# Reading substitutions in a nanobody against a DUF1566 protein

The nanobody covers a patch of strands and adjoining loops on a DUF1566 domain-containing protein from Chromobacterium. Aromatic rings there offer surfaces for packing, while aspartates and exposed backbone offer hydrogen bonds.

Target sequence: MEITLPELKEGEKYAGLILVDGKPSHHVVLLDGDIKATWGDAMAWAAEQSGDLPNREEQALLYANLKSEFEPSWYWSNTQYSRGDAYGQDFDGGYQFGDAMSSYLRARAVRRLPI

Starting nanobody: QVQLVESGGGLVQPGGSLRLSCVASGFTPPPSGYYAYGWFRQAPGKEREGLSRIIIGSSPHTSYSDSVKGRFTISRDNAKNTVYLQMNSLKPEDTAVYYCARSDDPGGFWDGPDYWGQGTQVTVSS

Folding the sequences together gives this model.
Amino acid sequence: MEITLPELKEGEKYAGLILVDGKPSHHVVLLDGDIKATWGDAMAWAAEQSGDLPNREEQALLYANLKSEFEPSWYWSNTQYSRGDAYGQDFDGGYQFGDAMSSYLRARAVRRLPI
Amino acid sequence: QVQLVESGGGLVQPGGSLRLSCVASGFTPPPSGYYAYGWFRQAPGKEREGLSRIIIGSSPHTSYSDSVKGRFTISRDNAKNTVYLQMNSLKPEDTAVYYCARSDDPGGFWDGPDYWGQGTQVTVSS
């Protein structure tokens, strides 16, 4: 099966392909822009960019392939850890753990292109 | 043996300040290189409340509960293995026993740290 790379808009970066059970699922494209916000505001902001916050698997992909596009700081994922906490990733060391949704972390948005 | 020892508690007037210290000894960093210290408090008849966490790792990160955000600051002196809680603009509702805590997994810190200190009393009263 041949996989065609997606067309990118101005300012976007290609992060790679997510596989589920060894099969292609979707392309991940990093959108331009970032903010520093609480989790709820970051989620809303990402939707306003016509995207989403990355999930944890997508954050790992972004770390592996596009680390230079991020500050060495914490960035929100779209994934809830507990009732009041959501996951983030340290883009310096690559470690993921939960933080209170009221914390101010950085955020960048992605969009997904299904295969 | 691992140990956390708090100090710096006492009696203070409303609007005043205190700085708590927590000396950590005997710990080794976990293999990930990421671990957390922080502070909890417990007032009489109330459940223990998480206040602040500092994550030690490639990118140190601090977090605060809404009840203390803007008034309390957590910091660390690596050379002394000491974590601090600077408490400003203290209110009578801040009266509690304050506990230093540590987790070898920062994600689990708020739900239940691995290690606790003995606690130090803070009383905010006219």
């Amino acid at each position: 099966m041949e996989i065609t790379l997606p067309e990118l808009k101005e300012g976007e970066k290609y992060a790679g392909l997510i596989l589920v059970d060894g099969k292609p699922s979707h392309h991940v494209v990093l959108l331009d822009g970032d903010i520093k916000a609480t989790w709820g505001d970051a989620m809303a902001w990402a939707a306003e960019q016509s995207g989403d916050l990355p999930n944890r698997e997508e954050q790992a992909l972004l770390y592996a392939n596009l680390k230079s596009e991020f500050e060495p700081s914490w960035y929100w994922s779209n994934t809830q850890y507990s009732r009041g906490d959501a996951y983030g990733q340290d883009f310096d060391g690559g470690y993921q753990f939960g933080d209170a949704m009221s914390s101010y972390l950085r955020a960048r948005a992605v969009r997904r292109l299904p295969i | 043996q691992v140990q956390l020892v708090e100090s710096g508690g006492g009696l203070v007037q409303p609007g005043g300040s205190l700085r708590l210290s927590c000396v950590a000894s005997g710990f080794t960093p976990p293999p990930s290189g990421y671990y957390a210290y922080g502070w909890f408090r417990q007032a009489p008849g109330k459940e223990r409340e998480g206040l602040s966490r500092i994550i030690i790792g490639s990118s140190p990160h601090t977090s605060y509960s809404d009840s203390v955000k803007g008034r309390f600051t957590i910091s660390r002196d690596n050379a002394k293995n000491t974590v601090y809680l600077q408490m400003n603009s203290l209110k009578p509702e801040d009266t509690a026993v304050y506990y230093c805590a540590r987790s070898d997994d920062p994600g689990g810190f708020w739900d239940g740290p691995d290690y606790w200190g003995q606690g130090t009393q803070v009383t905010v009263s006219s």

Numbering is sequential along each chain, not an antibody scheme. All structures and outcomes here are computed predictions, not laboratory measurements. Each variant is made from, and compared with, the incumbent, the best design so far.

## S58H

Q: What does histidine do in place of Ser58 in the binder's CDR2?

A: S58H is predicted to stabilize the complex and becomes the incumbent. Serine only rests against target Asp92. Histidine also hydrogen-bonds to it and reaches target Gly93, which plausibly explains the gain.

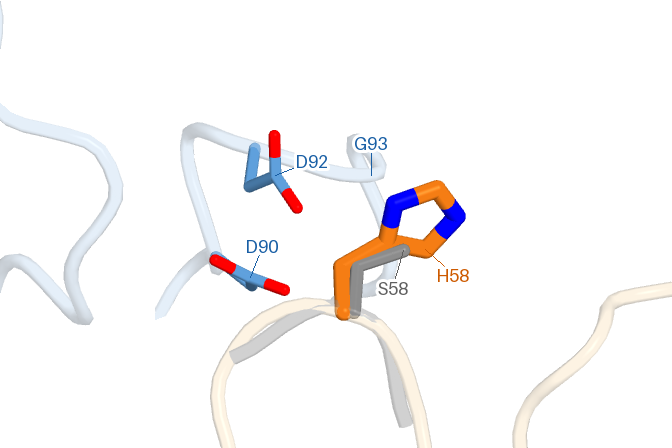
S58H near target Asp90, Asp92 and Gly93, with the old side chain gray, the new one orange and target residues blue. In every panel, a dashed line is a polar contact in that particular model; the text goes by what most predictions agree on, which may be fewer bonds.

## S59R

Q: How does arginine fare at neighboring binder position 59?

A: S59R is predicted to destabilize the complex and is dropped. Ser59 hydrogen-bonds to target Pro72, Trp74 and Asp90. Arginine cannot be placed reliably, so its contacts are unknown, but nearby acidic residues evidently do not guarantee that a positive charge helps.

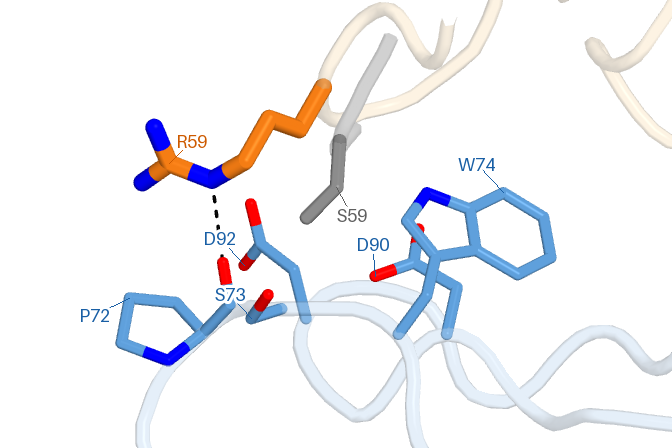
S59R beside target Pro72, Trp74 and Asp90.

## S32N

Q: What follows when asparagine replaces Ser32 in CDR1?

A: S32N leaves predicted stability about unchanged, and the incumbent stays. Serine has no consistent contact and asparagine only grazes target Tyr95, apparently too little to matter.

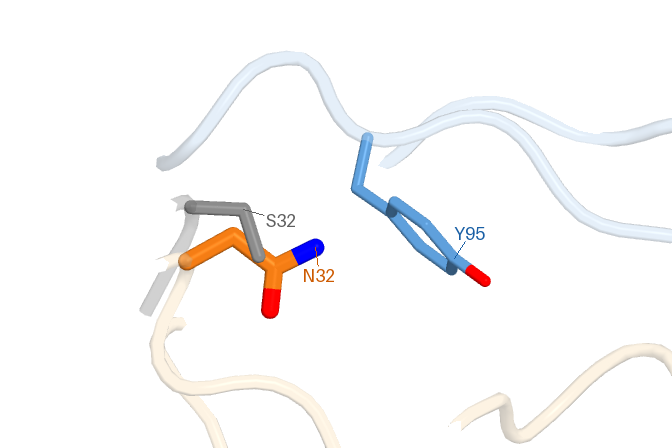
S32N beside target Tyr95.

## F109V/W110F

Q: What happens when two CDR3 aromatics shrink?

A: F109V/W110F is predicted to stabilize the complex, and both substitutions carry forward. Phe109 has no lasting contact, whereas Val109 lies against target Asp85 and bonds to it through its backbone. Position 110 loses a faint touch on that aspartate.

Binder Gly107 gains a backbone hydrogen bond with target Gly98, and binder Gly108 and Asp111 bond to target Tyr81. Less bulk may let the whole loop settle, though this variant cannot separate the two substitutions.

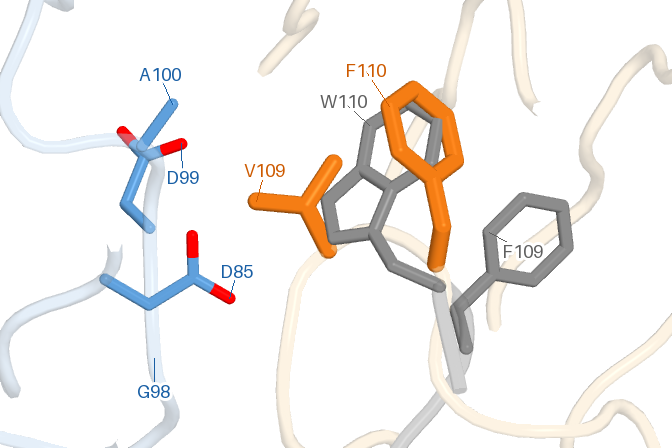
F109V/W110F near target Asp85, Gly98, Asp99 and Ala100, with the old binder overlaid on the new pose.

## H58S/S59I

Q: What if CDR2 regains Ser58 and takes isoleucine at 59?

A: H58S/S59I is predicted to stabilize the complex, giving a new incumbent. Ile59 keeps a backbone bond to target Trp74 and trades serine's other bonds for packing against target Pro72, Ser73, Trp74, Asp90 and Asp92. Ser58, like histidine, bonds to target Asp92.

The broader packing may outweigh lost contacts with target Gly93 and Leu105, although neither substitution is tested alone.

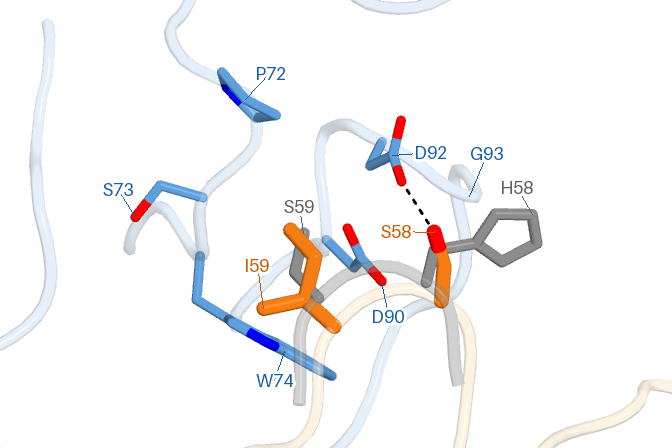
H58S/S59I among target Pro72, Trp74, Asp90 and Asp92.

## S32A

Q: Does the hydroxyl of binder Ser32 matter?

A: Removing it with S32A is predicted to destabilize the complex, so serine stays. Only a glancing contact with target Tyr95 disappears, which does not readily explain the result.

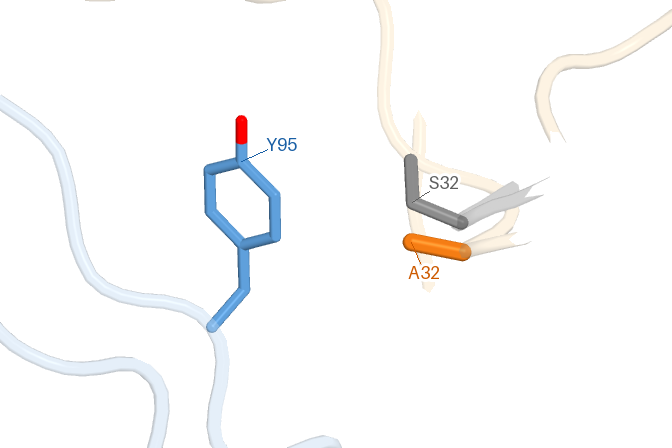
S32A beside target Tyr95.

## I55L/V109F

Q: How does leucine at CDR2 position 55 combine with restoring Phe109?

A: I55L/V109F is predicted to destabilize the complex greatly and is discarded. Leu55 keeps isoleucine's contact with target Phe97 and adds target Trp74. Phe109, however, loses valine's hold on target Asp85, Asp99 and Ala100, and CDR3 loses bonds to target Gly98 and Tyr81. That disturbance seems the likelier cause.

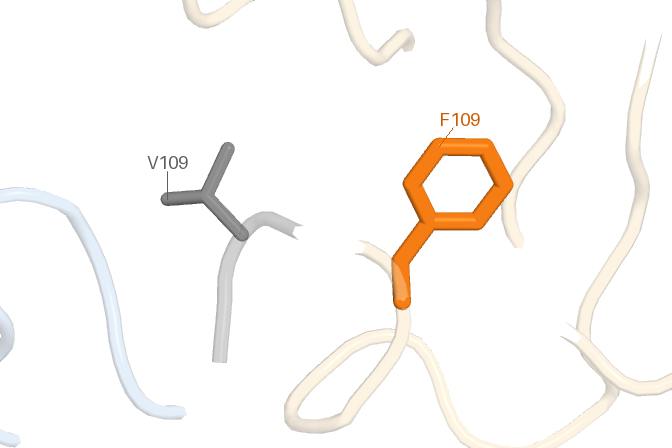
V109F, with the old binder overlaid on the new pose.

## S32G/V109F

Q: And if Phe109 comes with glycine at binder position 32?

A: Strong destabilization is predicted for S32G/V109F, and the incumbent stands. Neither new residue holds a target contact. The bonds from binder Gly107 to target Gly98, binder Asp111 to target Tyr81 and binder Lys69 to target Ser102 also disappear.

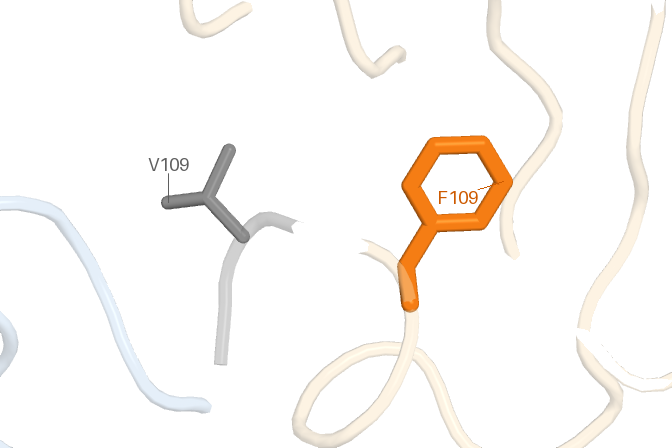
V109F, with the earlier binder superimposed on this variant's pose.

## I55L/I59L

Q: What if two CDR2 isoleucines become leucines?

A: I55L/I59L is predicted to be roughly neutral and is not adopted. Both leucines preserve the old contacts, with Leu55 adding target Trp74 and Leu59 a backbone bond to target Asp90. Binder Val109 exchanges target Asp85 for Phe97 and Gly98, while binder Arg53 loses its bond to that glycine. Gains and losses appear to balance.

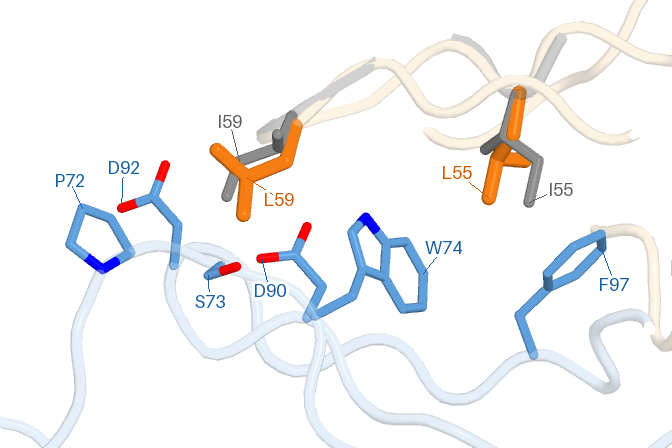
I55L/I59L among target Pro72, Trp74, Asp90 and Phe97.

## Y34W

Q: How does tryptophan compare with Tyr34 in CDR1?

A: Y34W is predicted to destabilize the complex sharply, so tyrosine remains. Tyrosine bonds to target Asp90 and leans on target Tyr95. Tryptophan touches more, including target Trp74 and Phe97, but loses that bond, and binder Ser58 loses its bond to target Asp92. Extra packing apparently cannot replace these polar contacts.

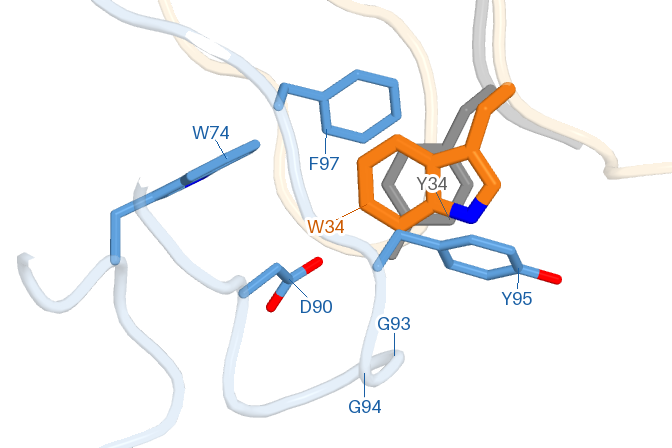
Y34W among target Trp74, Asp90, Tyr95 and Phe97.

## V109F

Q: What does phenylalanine at binder position 109 do alone?

A: V109F is predicted to destabilize the complex greatly and is rejected. Valine's contacts with target Asp85, Asp99 and Ala100 vanish, binder Gly107 releases target Gly98, and binder Asp111 leaves target Tyr81.

A salt bridge from binder Arg53 to target Asp99 and a bond from Gly107 to target Tyr81 do not compensate. The ring is probably too large for valine's place, which could account for both earlier pairs containing V109F.

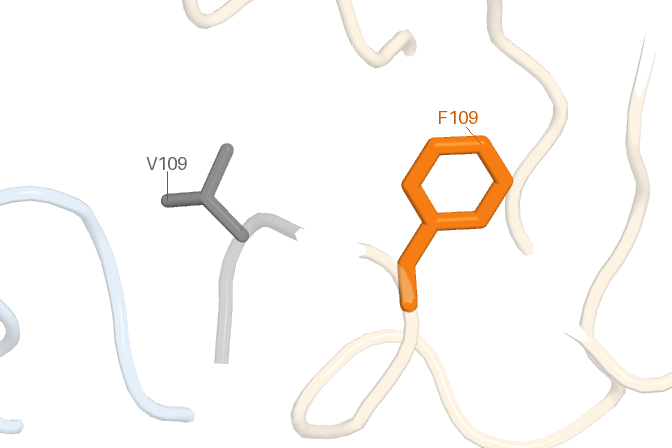
V109F, with the old binder laid onto the new pose.

## S58V

Q: What comes of valine at CDR2 position 58?

A: A large destabilization is predicted for S58V, and serine is kept. Valine still touches target Asp92 but has no hydroxyl to bond with it. Binder Ile59 also loses contact with target Ser73 and Trp74, suggesting that the branched side chain displaces its neighbor.

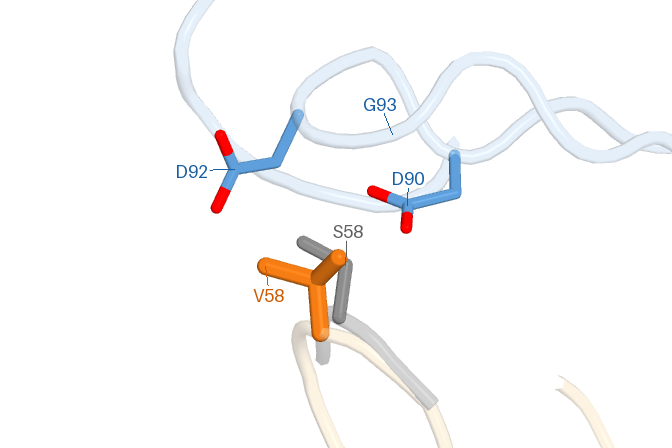
S58V near target Asp90, Asp92 and Gly93.

## S32R/S58G

Q: How do arginine at binder position 32 and glycine at 58 fare together?

A: S32R/S58G is predicted to destabilize the complex severely and is set aside. Neither new residue can be located with confidence. Glycine lacks the hydroxyl that Ser58 offers target Asp92, but arginine, replacing a serine that skims target Tyr95, may also contribute.

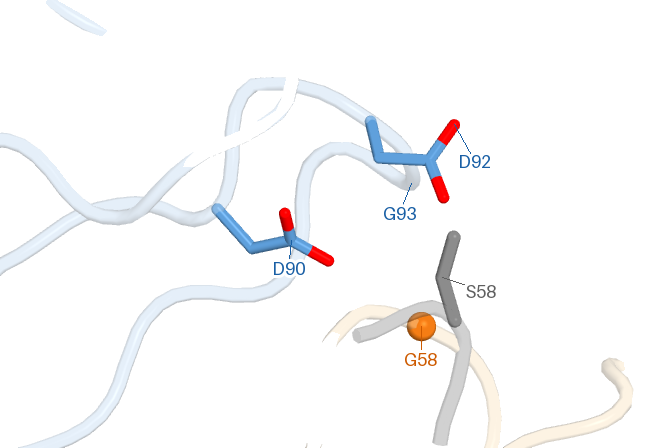
S58G near target Asp90, Asp92 and Gly93.

## V109Y

Q: What about tyrosine, a more polar ring, at binder position 109?

A: V109Y is predicted to destabilize the complex greatly, so valine stays. Like phenylalanine, tyrosine gives up target Asp85, Asp99 and Ala100, and the same CDR3 bonds to target Gly98 and Tyr81 break. The shared pattern points to bulk as the problem.

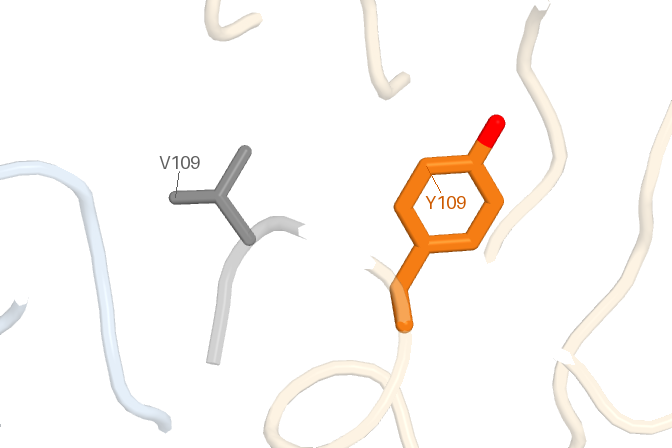
V109Y, with the old binder overlaid on the new pose.

## S32W/V109Y

Q: What happens when tryptophan at binder position 32 accompanies Tyr109?

A: Predictions for S32W/V109Y show strong destabilization, leaving the incumbent in place. Despite its size, Trp32 only brushes target Tyr95, as serine does. Tyr109 again loses valine's contacts, and binder Asp111 no longer rests against target Tyr81.

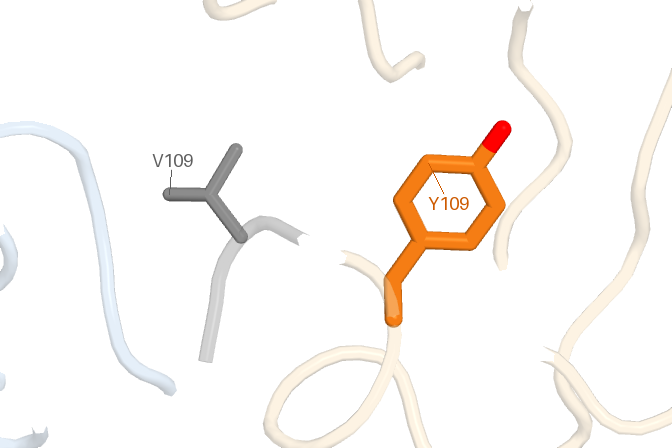
V109Y, with the earlier binder superimposed on this variant's pose.

## G107F/V109A

Q: What if CDR3 gains a ring at 107 and shrinks at 109?

A: G107F/V109A is predicted to destabilize the complex and is not kept. Phe107 retains the backbone bond with target Gly98 and adds packing against target Tyr81 and Tyr87. Ala109 still bonds to target Asp85 but loses valine's packing, and binder Gly108 loses its bond to target Tyr81. Alanine may be too small, though the ring could share the blame.

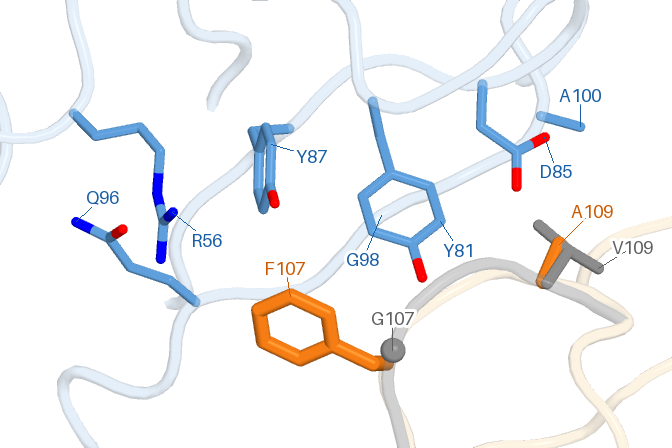
G107F/V109A among target Tyr81, Asp85, Tyr87 and Gly98.

## Y34V/I59Y

Q: What results from valine at binder position 34 with tyrosine at 59?

A: Y34V/I59Y is predicted to destabilize the complex heavily and is dropped. Val34 touches target Tyr95 and Phe97 but lacks tyrosine's bond to target Asp90. Tyr59 bonds to that aspartate through its backbone yet loses target Trp74, while binder Ser58 leaves target Asp92. Either substitution could be responsible.

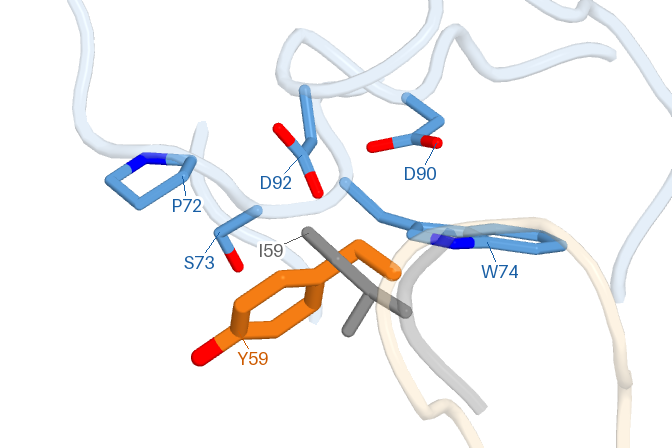
I59Y among target Pro72, Trp74, Asp90 and Asp92.

## I59L/P106L

Q: How do leucines fare at CDR2 position 59 and CDR3 position 106?

A: I59L/P106L is predicted to destabilize the complex, and the incumbent holds. Leu59 reproduces isoleucine's contacts, while position 106 trades a light touch on target Phe97 for packing against target Tyr95. These contacts do not explain the decline, though losing proline's rigidity might.

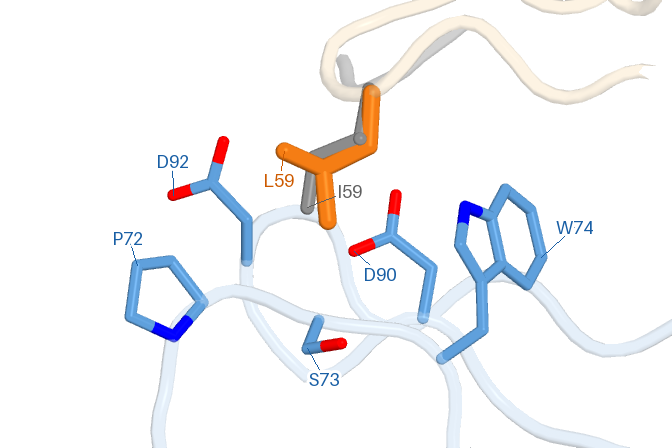
I59L among target Pro72, Trp74, Asp90 and Asp92.

## S59I/F109V/W110F

The best design overall carries S59I/F109V/W110F, with position 58 back to serine. Its complex is predicted to be far more stable than the starting one, and the interface is modelled with moderate confidence.

Final nanobody: QVQLVESGGGLVQPGGSLRLSCVASGFTPPPSGYYAYGWFRQAPGKEREGLSRIIIGSIPHTSYSDSVKGRFTISRDNAKNTVYLQMNSLKPEDTAVYYCARSDDPGGVFDGPDYWGQGTQVTVSS

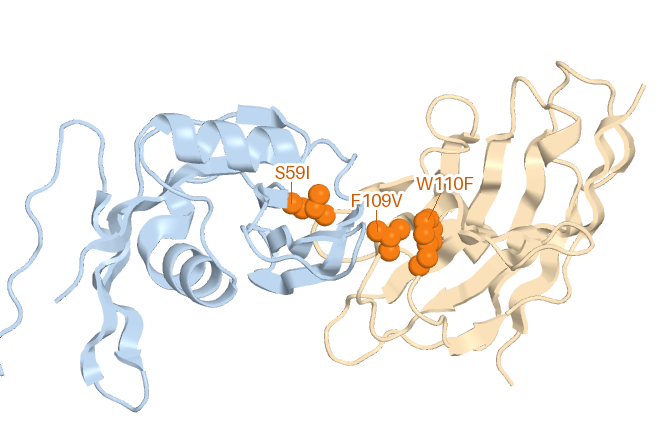
The whole final complex, with the target pale blue, the binder pale orange and side chains that differ from the start as orange spheres.

## What this target wants from a binder

In CDR1 and CDR2, the predictions favor hydrogen-bond donors facing the target's aspartates: Tyr34 for target Asp90, and serine or histidine at 58 for target Asp92. Position 59 suits isoleucine, or probably leucine, lying across target Pro72, Ser73 and Trp74. A similar aliphatic residue at 55 covers target Phe97. Binder Arg53, His61, Ser63 and Lys69 add hydrogen bonds, but their importance is untested.

In CDR3, the predictions favor compact valine at 109, against target Asp85, Asp99 and Ala100. It appears to let binder Gly107 pair with target Gly98 and binder Asp111 reach target Tyr81.

They disfavor phenylalanine or tyrosine at binder position 109, tryptophan at 34, valine at 58, arginine at 59 and alanine at 32. On this surface, extra bulk is not expected to pay when it costs well-placed hydrogen bonds.